# Mutating a minibinder against a phage tail completion protein

Our target is the tail completion protein of an uncultured Caudovirales phage.

Target sequence: MSNPSLRELVAINLIESLQTIDDPRPVLITRDPFDVEKLAITQFPALLVQQTTENRETISMGSSNVGRRQGVMEFEIRGFVRGVELDTRRNELIAAVEDAVDLDRYRALRTNGVTDTQVRSIEIISRLQPLAEFLMTIDVTYNYARGQL

Starting binder sequence: SENARMARRLKKKIRALNEKYERLMDEYERLMAEGRLEEAQKVKREQDRVGAEAKRLYALFKMYMALVIEAKMEAERREAIRRGGPAALLNN

Structure prediction before any mutation:
């Protein structure tokens, strides 16, 4: 019997969190890269979720005399808007995405060891009108046992 | 809508539970560092209860938001037909 890895479960959960956004409602929410220049106008706002890195280490904090095994998954959420009032529309989408991500700190995966979700950074990405883009970087922190994936 | 009101109520409750969970986590760690193990265990049990409730409410929140979004999309569809009228239906 095959179980999805924790990184896969987190990715699915992030997509599901974004699917709760109703205003501005993202029309395209995907993990599959796309050429934004080729998207139909009706597919905006668009969100792309991708894991970039995952780092693991033993930390010396936590319970006394016992190091903890901790991992951090880094995800990027790229958002795209098209049309007019691009700065405002992008800011509205950023706020909605951040709110949706922050609502579930544990990705519904507390029993799997997830301890935190944090928006680490938001970067405005230059694009020519009629497009605007942002990049949001998210850290998902978890505890793990040796051999756990 | 009724579903939107429920979703907003659930979101508010989830936020409050998340804040409480964080406070309990900080308290647990402080008590453990001070060696107050019995008190720490009581805090941990309350933290677990808060987390479980937040998880249940989040599942309901997702359900209500799916309904809110479906209704919004249907309203958008009806508005598009209203603006285009019968001619829009014949030409599509």
């Amino acid at each position: 019997m095959s179980n999805p890895s924790l990184r896969e479960l987190v990715a699915i959960n992030l997509i599901e969190s974004l699917q709760t956004i109703d205003d501005p409602r993202p029309v395209l929410i995907t993990r599959d890269p796309f050429d934004v220049e080729k998207l139909a106008i009706t597919q905006f706002p668009a969100l792309l979720v991708q894991q970039t890195t995952e780092n693991r280490e033993t930390i010396s904090m936590g319970s006394s005399n016992v190091g903890r095994r901790q991992g951090v998954m880094e995800f990027e959420i790229r958002g795209f808007v098209r049309g007019v009032e691009l700065d405002t529309r992008r800011n509205e989408l950023i706020a909605a995405v951040e709110d949706a991500v922050d609502l579930d700190r544990y990705r519904a995966l507390r029993t799997n060891g997830v301890t935190d979700t944090q928006v680490r950074s938001i970067e405005i990405i230059s694009r020519l009108q009629p497009l605007a883009e942002f990049l949001m970087t998210i850290d998902v922190t978890y505890n793990y046992a040796r051999g756990q994936l | 809508s009724e579903n939107a009101r429920m979703a907003r109520r659930l979101k508010k409750k989830i936020r409050a539970l998340n804040e409480k969970y964080e406070r309990l986590m900080d308290e647990y760690e402080r008590l453990m560092a001070e060696g107050r193990l019995e008190e720490a265990q009581k805090v941990k049990r309350e933290q677990d209860r808060v987390g479980a409730e937040a998880k249940r409410l989040y599942a309901l929140f997702k359900m209500y938001m799916a309904l809110v979004i479906e209704a919004k999309m249907e309203a958008e569809r009806r508005e598009a037909i209203r603006r285009g009228g019968p001619a829009a239906l014949l030409n599509n």

All structures, and the direction of every change in binding, come from computation and have not been checked by experiment.

1. With the starting binder as our template, we put lysine in place of Glu22. Predicted affinity increases. The glutamate forms a salt bridge with target Arg105, whereas the lysine only grazes target Tyr106. However, binder Glu19 takes over the bridge to Arg105, and binder Asn18 gains packing and a backbone hydrogen bond with Tyr106. The benefit probably comes from these rearranged neighbors, and this candidate becomes the template.

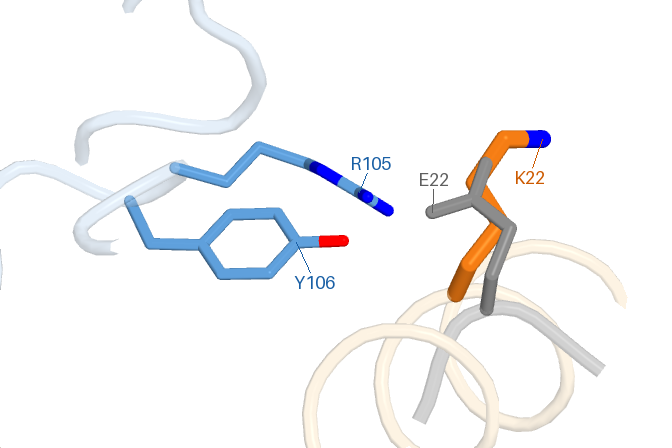
Lysine in place of Glu22 near target Arg105 and Tyr106, with the old side chain gray, the new one orange and target residues blue. Throughout, dashed lines are the polar contacts of just the one model drawn; the text follows the consensus of the predictions, so the two can differ.

2. Next come arginine in place of Lys11 and phenylalanine in place of Leu90, and predicted affinity decreases. Arginine, like lysine, pairs with target Asp99 and rests against target Leu103. Position 90, in the binder's third helix, has no lasting contact with the target either way. The contacts do not explain the loss, and we keep the template.

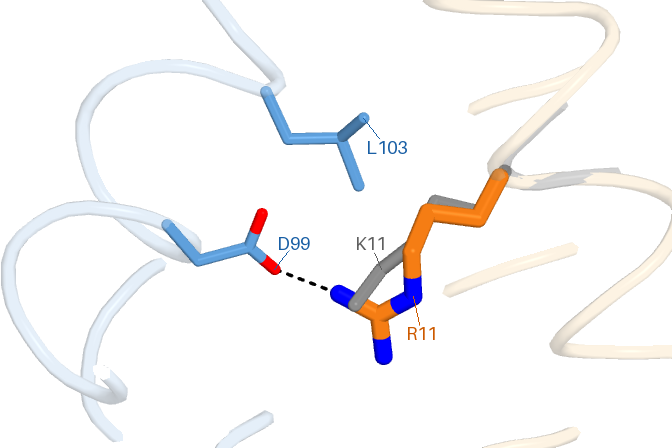
Arginine in place of Lys11, with target Asp99 and Leu103.

3. Methionine in place of Leu37, together with glutamate in place of Lys72, leaves predicted affinity about the same. Position 37 gives up a faint touch on target Ser64. At position 72, a salt bridge to target Asp22 becomes an encounter between negative charges, and elsewhere binder Asn18 loses its backbone hydrogen bond with target Tyr106. These changes look unfavorable but carry no clear cost. Neither mutation is kept.

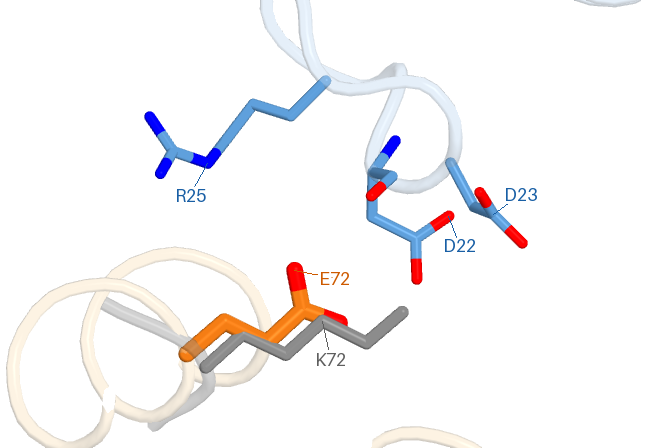
Glutamate in place of Lys72, with target Asp22, Asp23 and Arg25.

4. Now we try arginine in place of Ala54 and leucine in place of Tyr58, both in the second helix. The pair increases predicted affinity. Where alanine makes no stable contact, arginine reaches a target loop, hydrogen bonding to the Leu103 backbone, pairing with Asp104 and lying against Tyr106. Leucine gives up the tyrosine's hydrogen bond to target Ser17 but still packs against target Leu103, Asp104 and Leu109. The longer reach at 54, a better fit at 58, or both could be responsible. Both mutations enter the template.

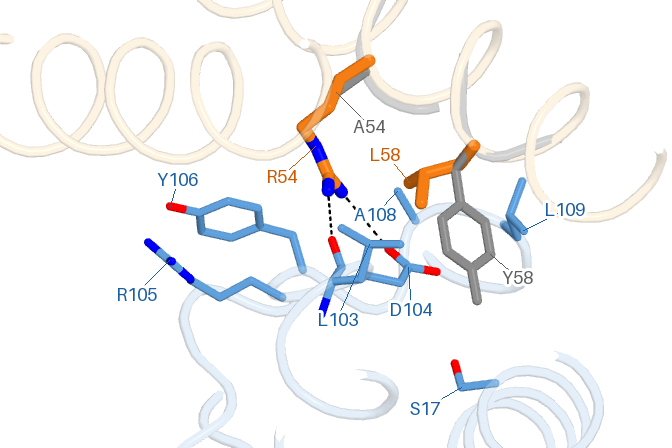
Arginine in place of Ala54 and leucine in place of Tyr58, with target residues including Ser17, Leu103, Asp104, Tyr106 and Leu109.

5. With glutamine in place of Glu76, predicted affinity holds steady. The neutral amide loses the salt bridge to target Arg25, and binder Lys72 stops packing against target Asp22. This suggests that the bridge contributes little, as is common for charge pairs exposed to water. The template keeps its glutamate.

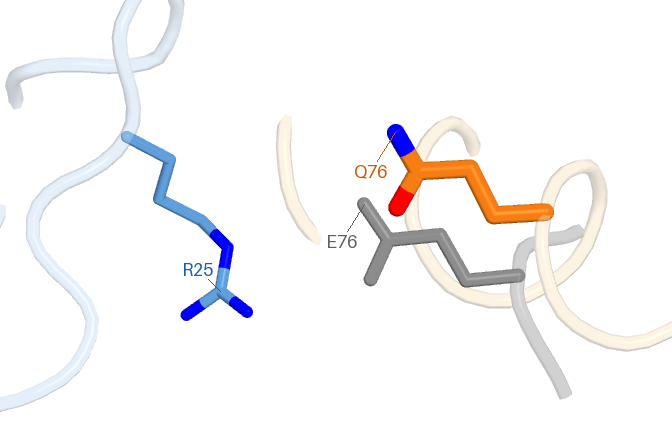
Glutamine in place of Glu76, with target Arg25.

6. This candidate carries phenylalanine in place of both Leu58 and Glu76, and its predicted affinity decreases. The ring at 58 touches the same target residues as leucine, while the ring at 76 loses the bridge to target Arg25. Binder Arg54 loses its bridge to target Asp104, packing on target Asp22 thins, and binder Lys62 meets target Thr20 while nearing the like-charged target Arg110. A bulky ring at 58 may displace its neighbors, though we cannot separate the mutations. Both are dropped.

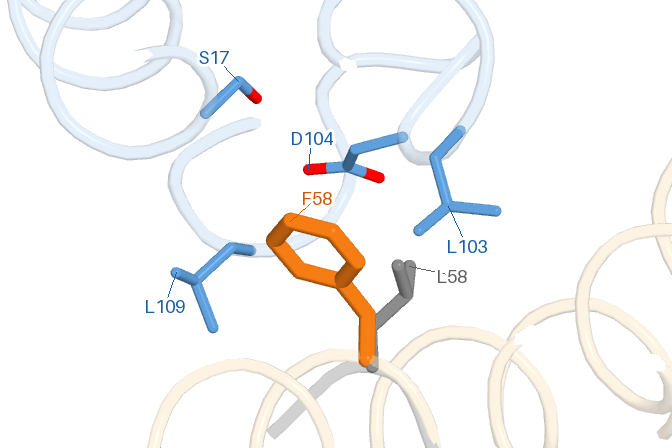
Phenylalanine in place of Leu58, with target Ser17, Leu103, Asp104 and Leu109.

7. Phenylalanine in place of Tyr21 and leucine in place of Ile69 make little difference to predicted affinity. The ring at 21 still lies against target Tyr106, so that contact seems not to need the hydroxyl. Leucine keeps target Thr20 and Asp22 and also reaches target Arg25, while binder Val68 loses packing on Asp22, and binder Lys72 its packing and salt bridge there. The template stands.

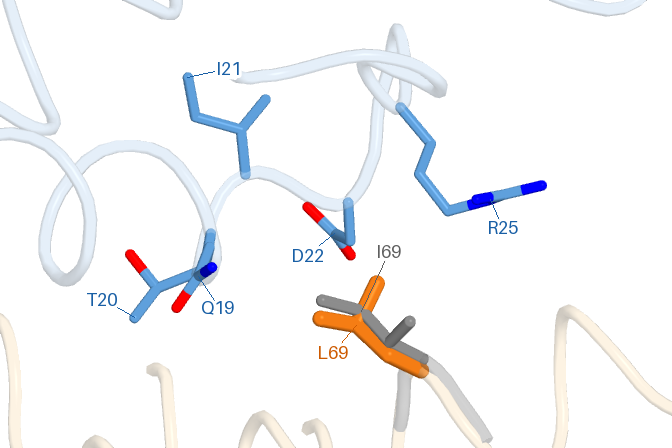
Leucine in place of Ile69, with target Gln19, Thr20, Ile21, Asp22 and Arg25.

8. When we put lysine in place of both Arg15 and Glu76, predicted affinity is essentially unchanged. Lysine at 15 preserves the bridge to target Asp99 and adds contact with target Leu103, so either positive side chain appears to serve. Lysine at 76 loses the pairing with target Arg25, and binder Lys72 loosens its hold on target Asp22. We carry neither mutation forward.

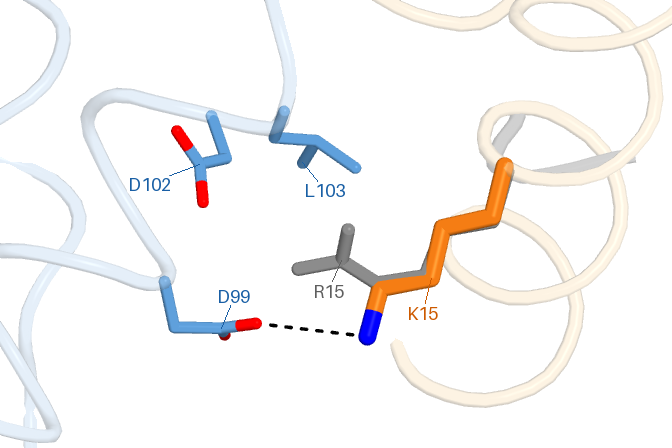
Lysine in place of Arg15, with target Asp99, Asp102 and Leu103.

9. Take phenylalanine in place of Lys62: predicted affinity stays about level. The salt bridge to target Glu16 gives way to a ring lying across target Glu16, Ser17, Thr20 and Leu109, and binder Lys72 no longer packs against target Asp22. The new packing may roughly repay what is lost. The template retains lysine.

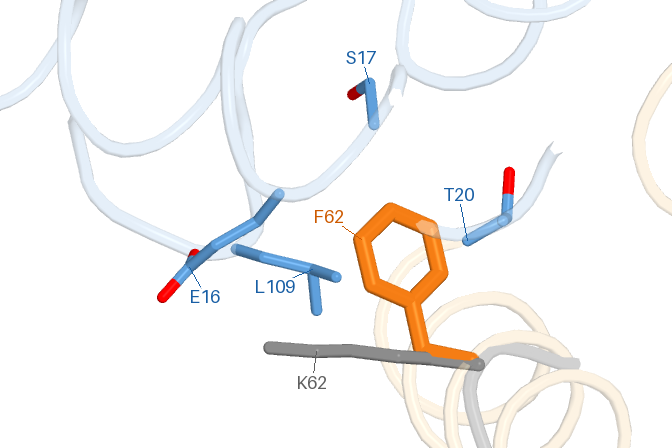
Phenylalanine in place of Lys62, with target Glu16, Ser17, Thr20 and Leu109.

10. Leucine in place of Met32 has no appreciable effect on predicted affinity. Neither side chain at this first-helix position makes a persistent contact with the target, so exchanging one hydrophobic residue for another plausibly leaves the interface alone. We stay with the template.

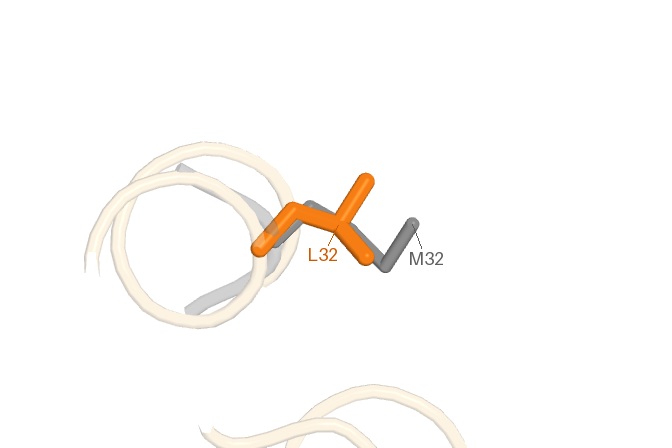
Leucine in place of Met32, with no target residue near enough to draw.

11. Here we have asparagine in place of Arg54 and phenylalanine in place of Met73. Predicted affinity hardly moves. The short asparagine loses arginine's hydrogen bond and salt bridge and merely brushes target Tyr106 and Ala108. Phenylalanine only skims target Arg25, where methionine packs against it. The contacts do not explain why so little changes, but they caution us against crediting arginine's polar bonds for the earlier gain. Neither mutation is adopted.

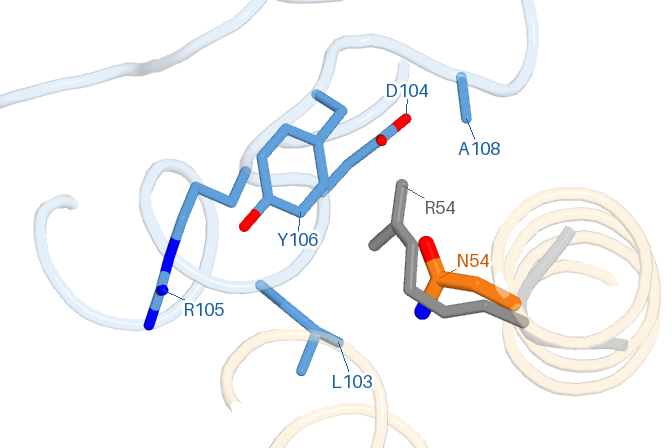
Asparagine in place of Arg54, with target Leu103, Asp104, Arg105, Tyr106 and Ala108.

12. A single mutation, methionine in place of Arg54, gives much the same predicted affinity as the template. Methionine lies against target Tyr106 and Ala108 without arginine's polar bonds, and binder Leu58 shifts from target Leu103 to Ala108. Farther along, binder Lys62 approaches target Arg110, and binder Lys72 loses some contact with target Asp22. A positive charge at 54 thus appears dispensable, although arginine stays in the template.

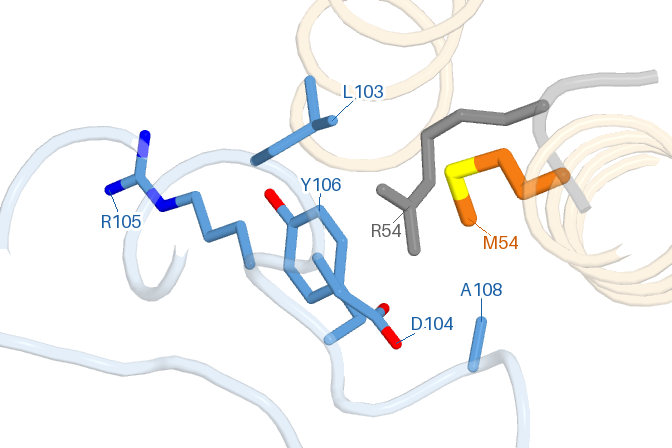
Methionine in place of Arg54, with target Leu103, Asp104, Arg105, Tyr106 and Ala108.

13. With leucine in place of Ala33 and phenylalanine in place of Lys72, we see no real change in predicted affinity. Leucine picks up a contact with target Met61, while phenylalanine abandons the lysine's salt bridge, hydrogen bond and packing with target Asp22. The effects could cancel, but the tolerance of glutamate at 72 also suggests that this lysine matters little. The template is unchanged.

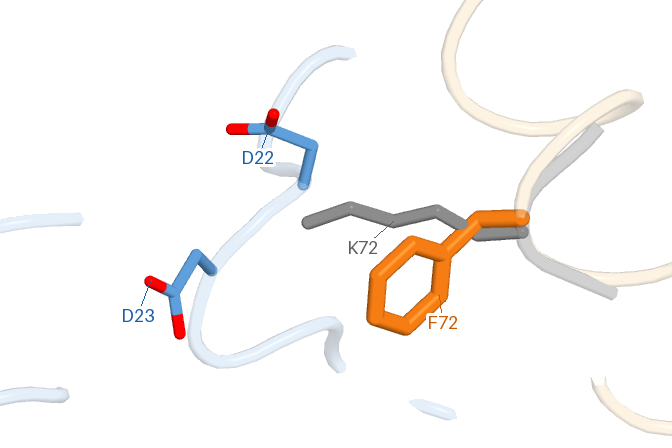
Phenylalanine in place of Lys72, with target Asp22 and Asp23.

14. The next candidate has leucine in place of Asn18 and valine in place of Phe61. Predicted affinity decreases sharply. Leucine touches target Leu103 and Tyr106, but the asparagine's hydrogen bonds to them are gone. The smaller valine keeps target Thr20 but no longer reaches Leu103. The disturbance spreads, as binder Lys11 and Glu19 lose their bridges to target Asp99 and Arg105, and binder Met25 leaves target Thr115. Either mutation, or both, may unseat the binder, and we discard the pair.

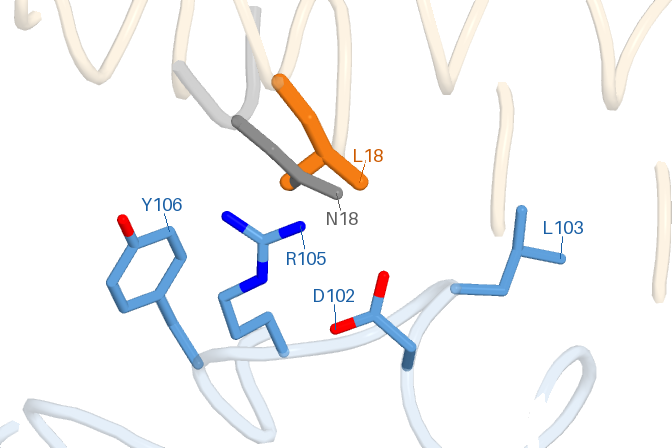
Leucine in place of Asn18, with target Asp102, Leu103, Arg105 and Tyr106.

15. Leucine in place of Ile14, combined with aspartate in place of Asn18, decreases predicted affinity. Position 14 still packs against target Leu103, but aspartate loses the asparagine's hydrogen bonds and makes only glancing contacts. Binder Glu19 also loses its bridge to target Arg105, and binder Lys55 its contact with target Ala108. Aspartate is the likelier cause, since its charged side chain cannot donate a hydrogen bond and sits near target Asp102, but it is not tested alone. We keep the template.

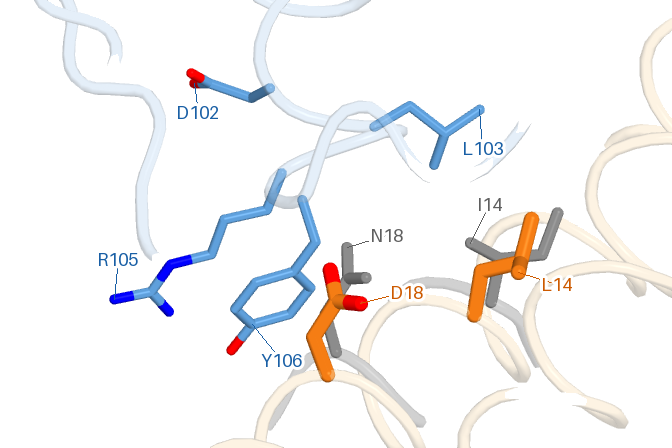
Aspartate in place of Asn18 and leucine in place of Ile14, with target Asp102, Leu103, Arg105 and Tyr106.

16. For alanine in place of Glu76, predicted affinity remains about where it is. Trimming the side chain removes the bridge to target Arg25, and binder Lys72 loses its hydrogen bond and packing with target Asp22. This end of the interface again seems forgiving. The mutation is not retained.

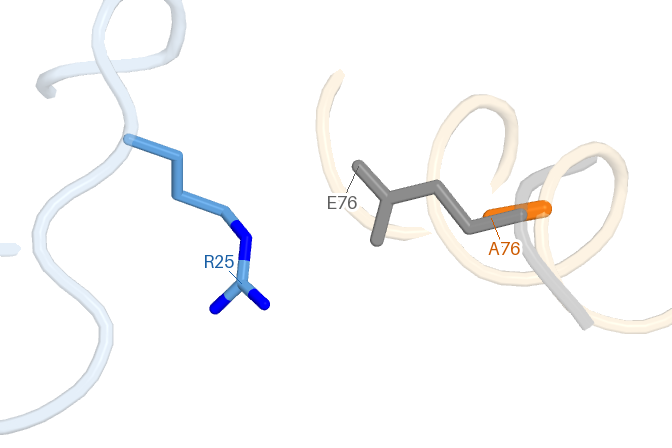
Alanine in place of Glu76, with target Arg25.

17. Aspartate in place of Glu76 brings no clear shift in predicted affinity. The charge is preserved, but the bridge to target Arg25 is lost, presumably because the side chain is shorter. That fits the glutamine and alanine results, and glutamate remains.

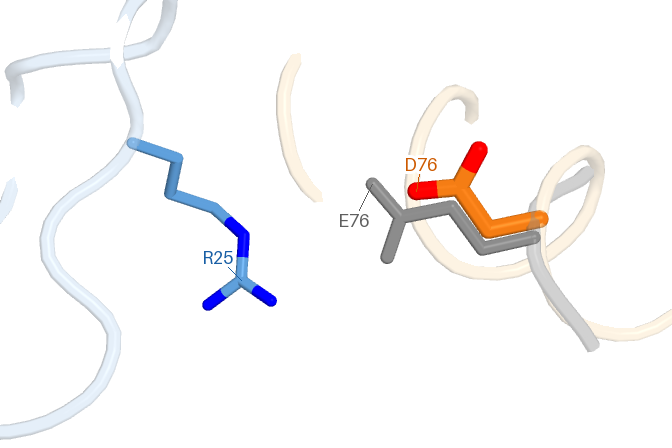
Aspartate in place of Glu76, with target Arg25.

18. We put isoleucine in place of Leu58, and predicted affinity is comparable to the template's. Isoleucine, which branches closer to the backbone, keeps target Asp104 and Leu109 but loses target Leu103. The site appears to accept either aliphatic shape, and we keep leucine.

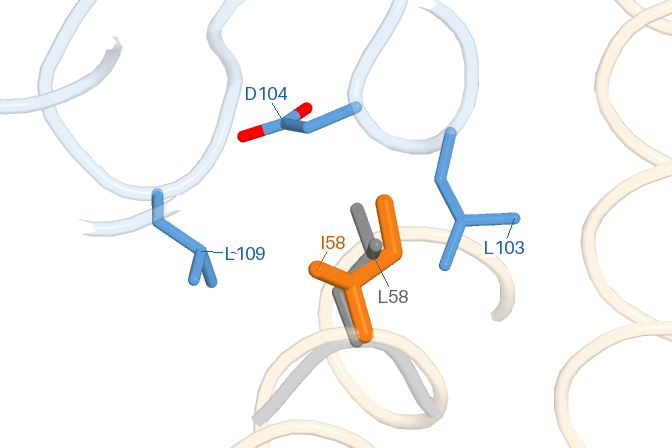
Isoleucine in place of Leu58, with target Leu103, Asp104 and Leu109.

The best design overall is candidate 4, with lysine in place of Glu22, arginine in place of Ala54 and leucine in place of Tyr58. Its predicted affinity is far higher than the starting binder's, and its interface is modelled with confidence.

Final binder sequence: SENARMARRLKKKIRALNEKYKRLMDEYERLMAEGRLEEAQKVKREQDRVGAERKRLLALFKMYMALVIEAKMEAERREAIRRGGPAALLNN

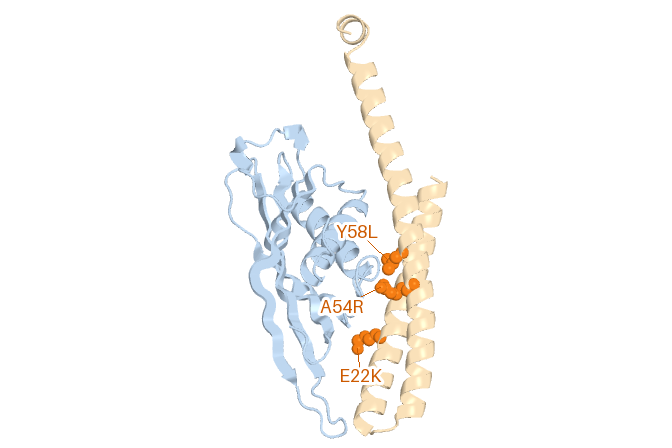
The whole final complex, with the target pale blue, the binder pale orange and side chains that differ from the start as orange spheres.

So what does this target want? The predictions favor a binder seated on target Leu103 and the loop that follows it. They favor asparagine at binder position 18, hydrogen bonding to the target backbone, with hydrophobic side chains at 14, 58 and 61 gathered around Leu103. Leucine or isoleucine suits 58, and phenylalanine is the safer choice at 61. Around this core, the favored binder has positive residues at 11 and 15 facing target Asp99, an aromatic ring at 21 against target Tyr106, and lysine at 22, with Glu19 pairing with target Arg105. Arginine and methionine serve about equally at 54.

The predictions argue against glutamate at binder position 22. They also discourage leucine or aspartate at 18, valine at 61, an aromatic ring at 58 and possibly arginine at 11, though each of those warnings rests on paired mutations. Binder positions 62, 69, 72, 73 and 76 tolerate changes without a predicted gain, so the priority is to preserve the hydrogen bonds and close packing around target Leu103.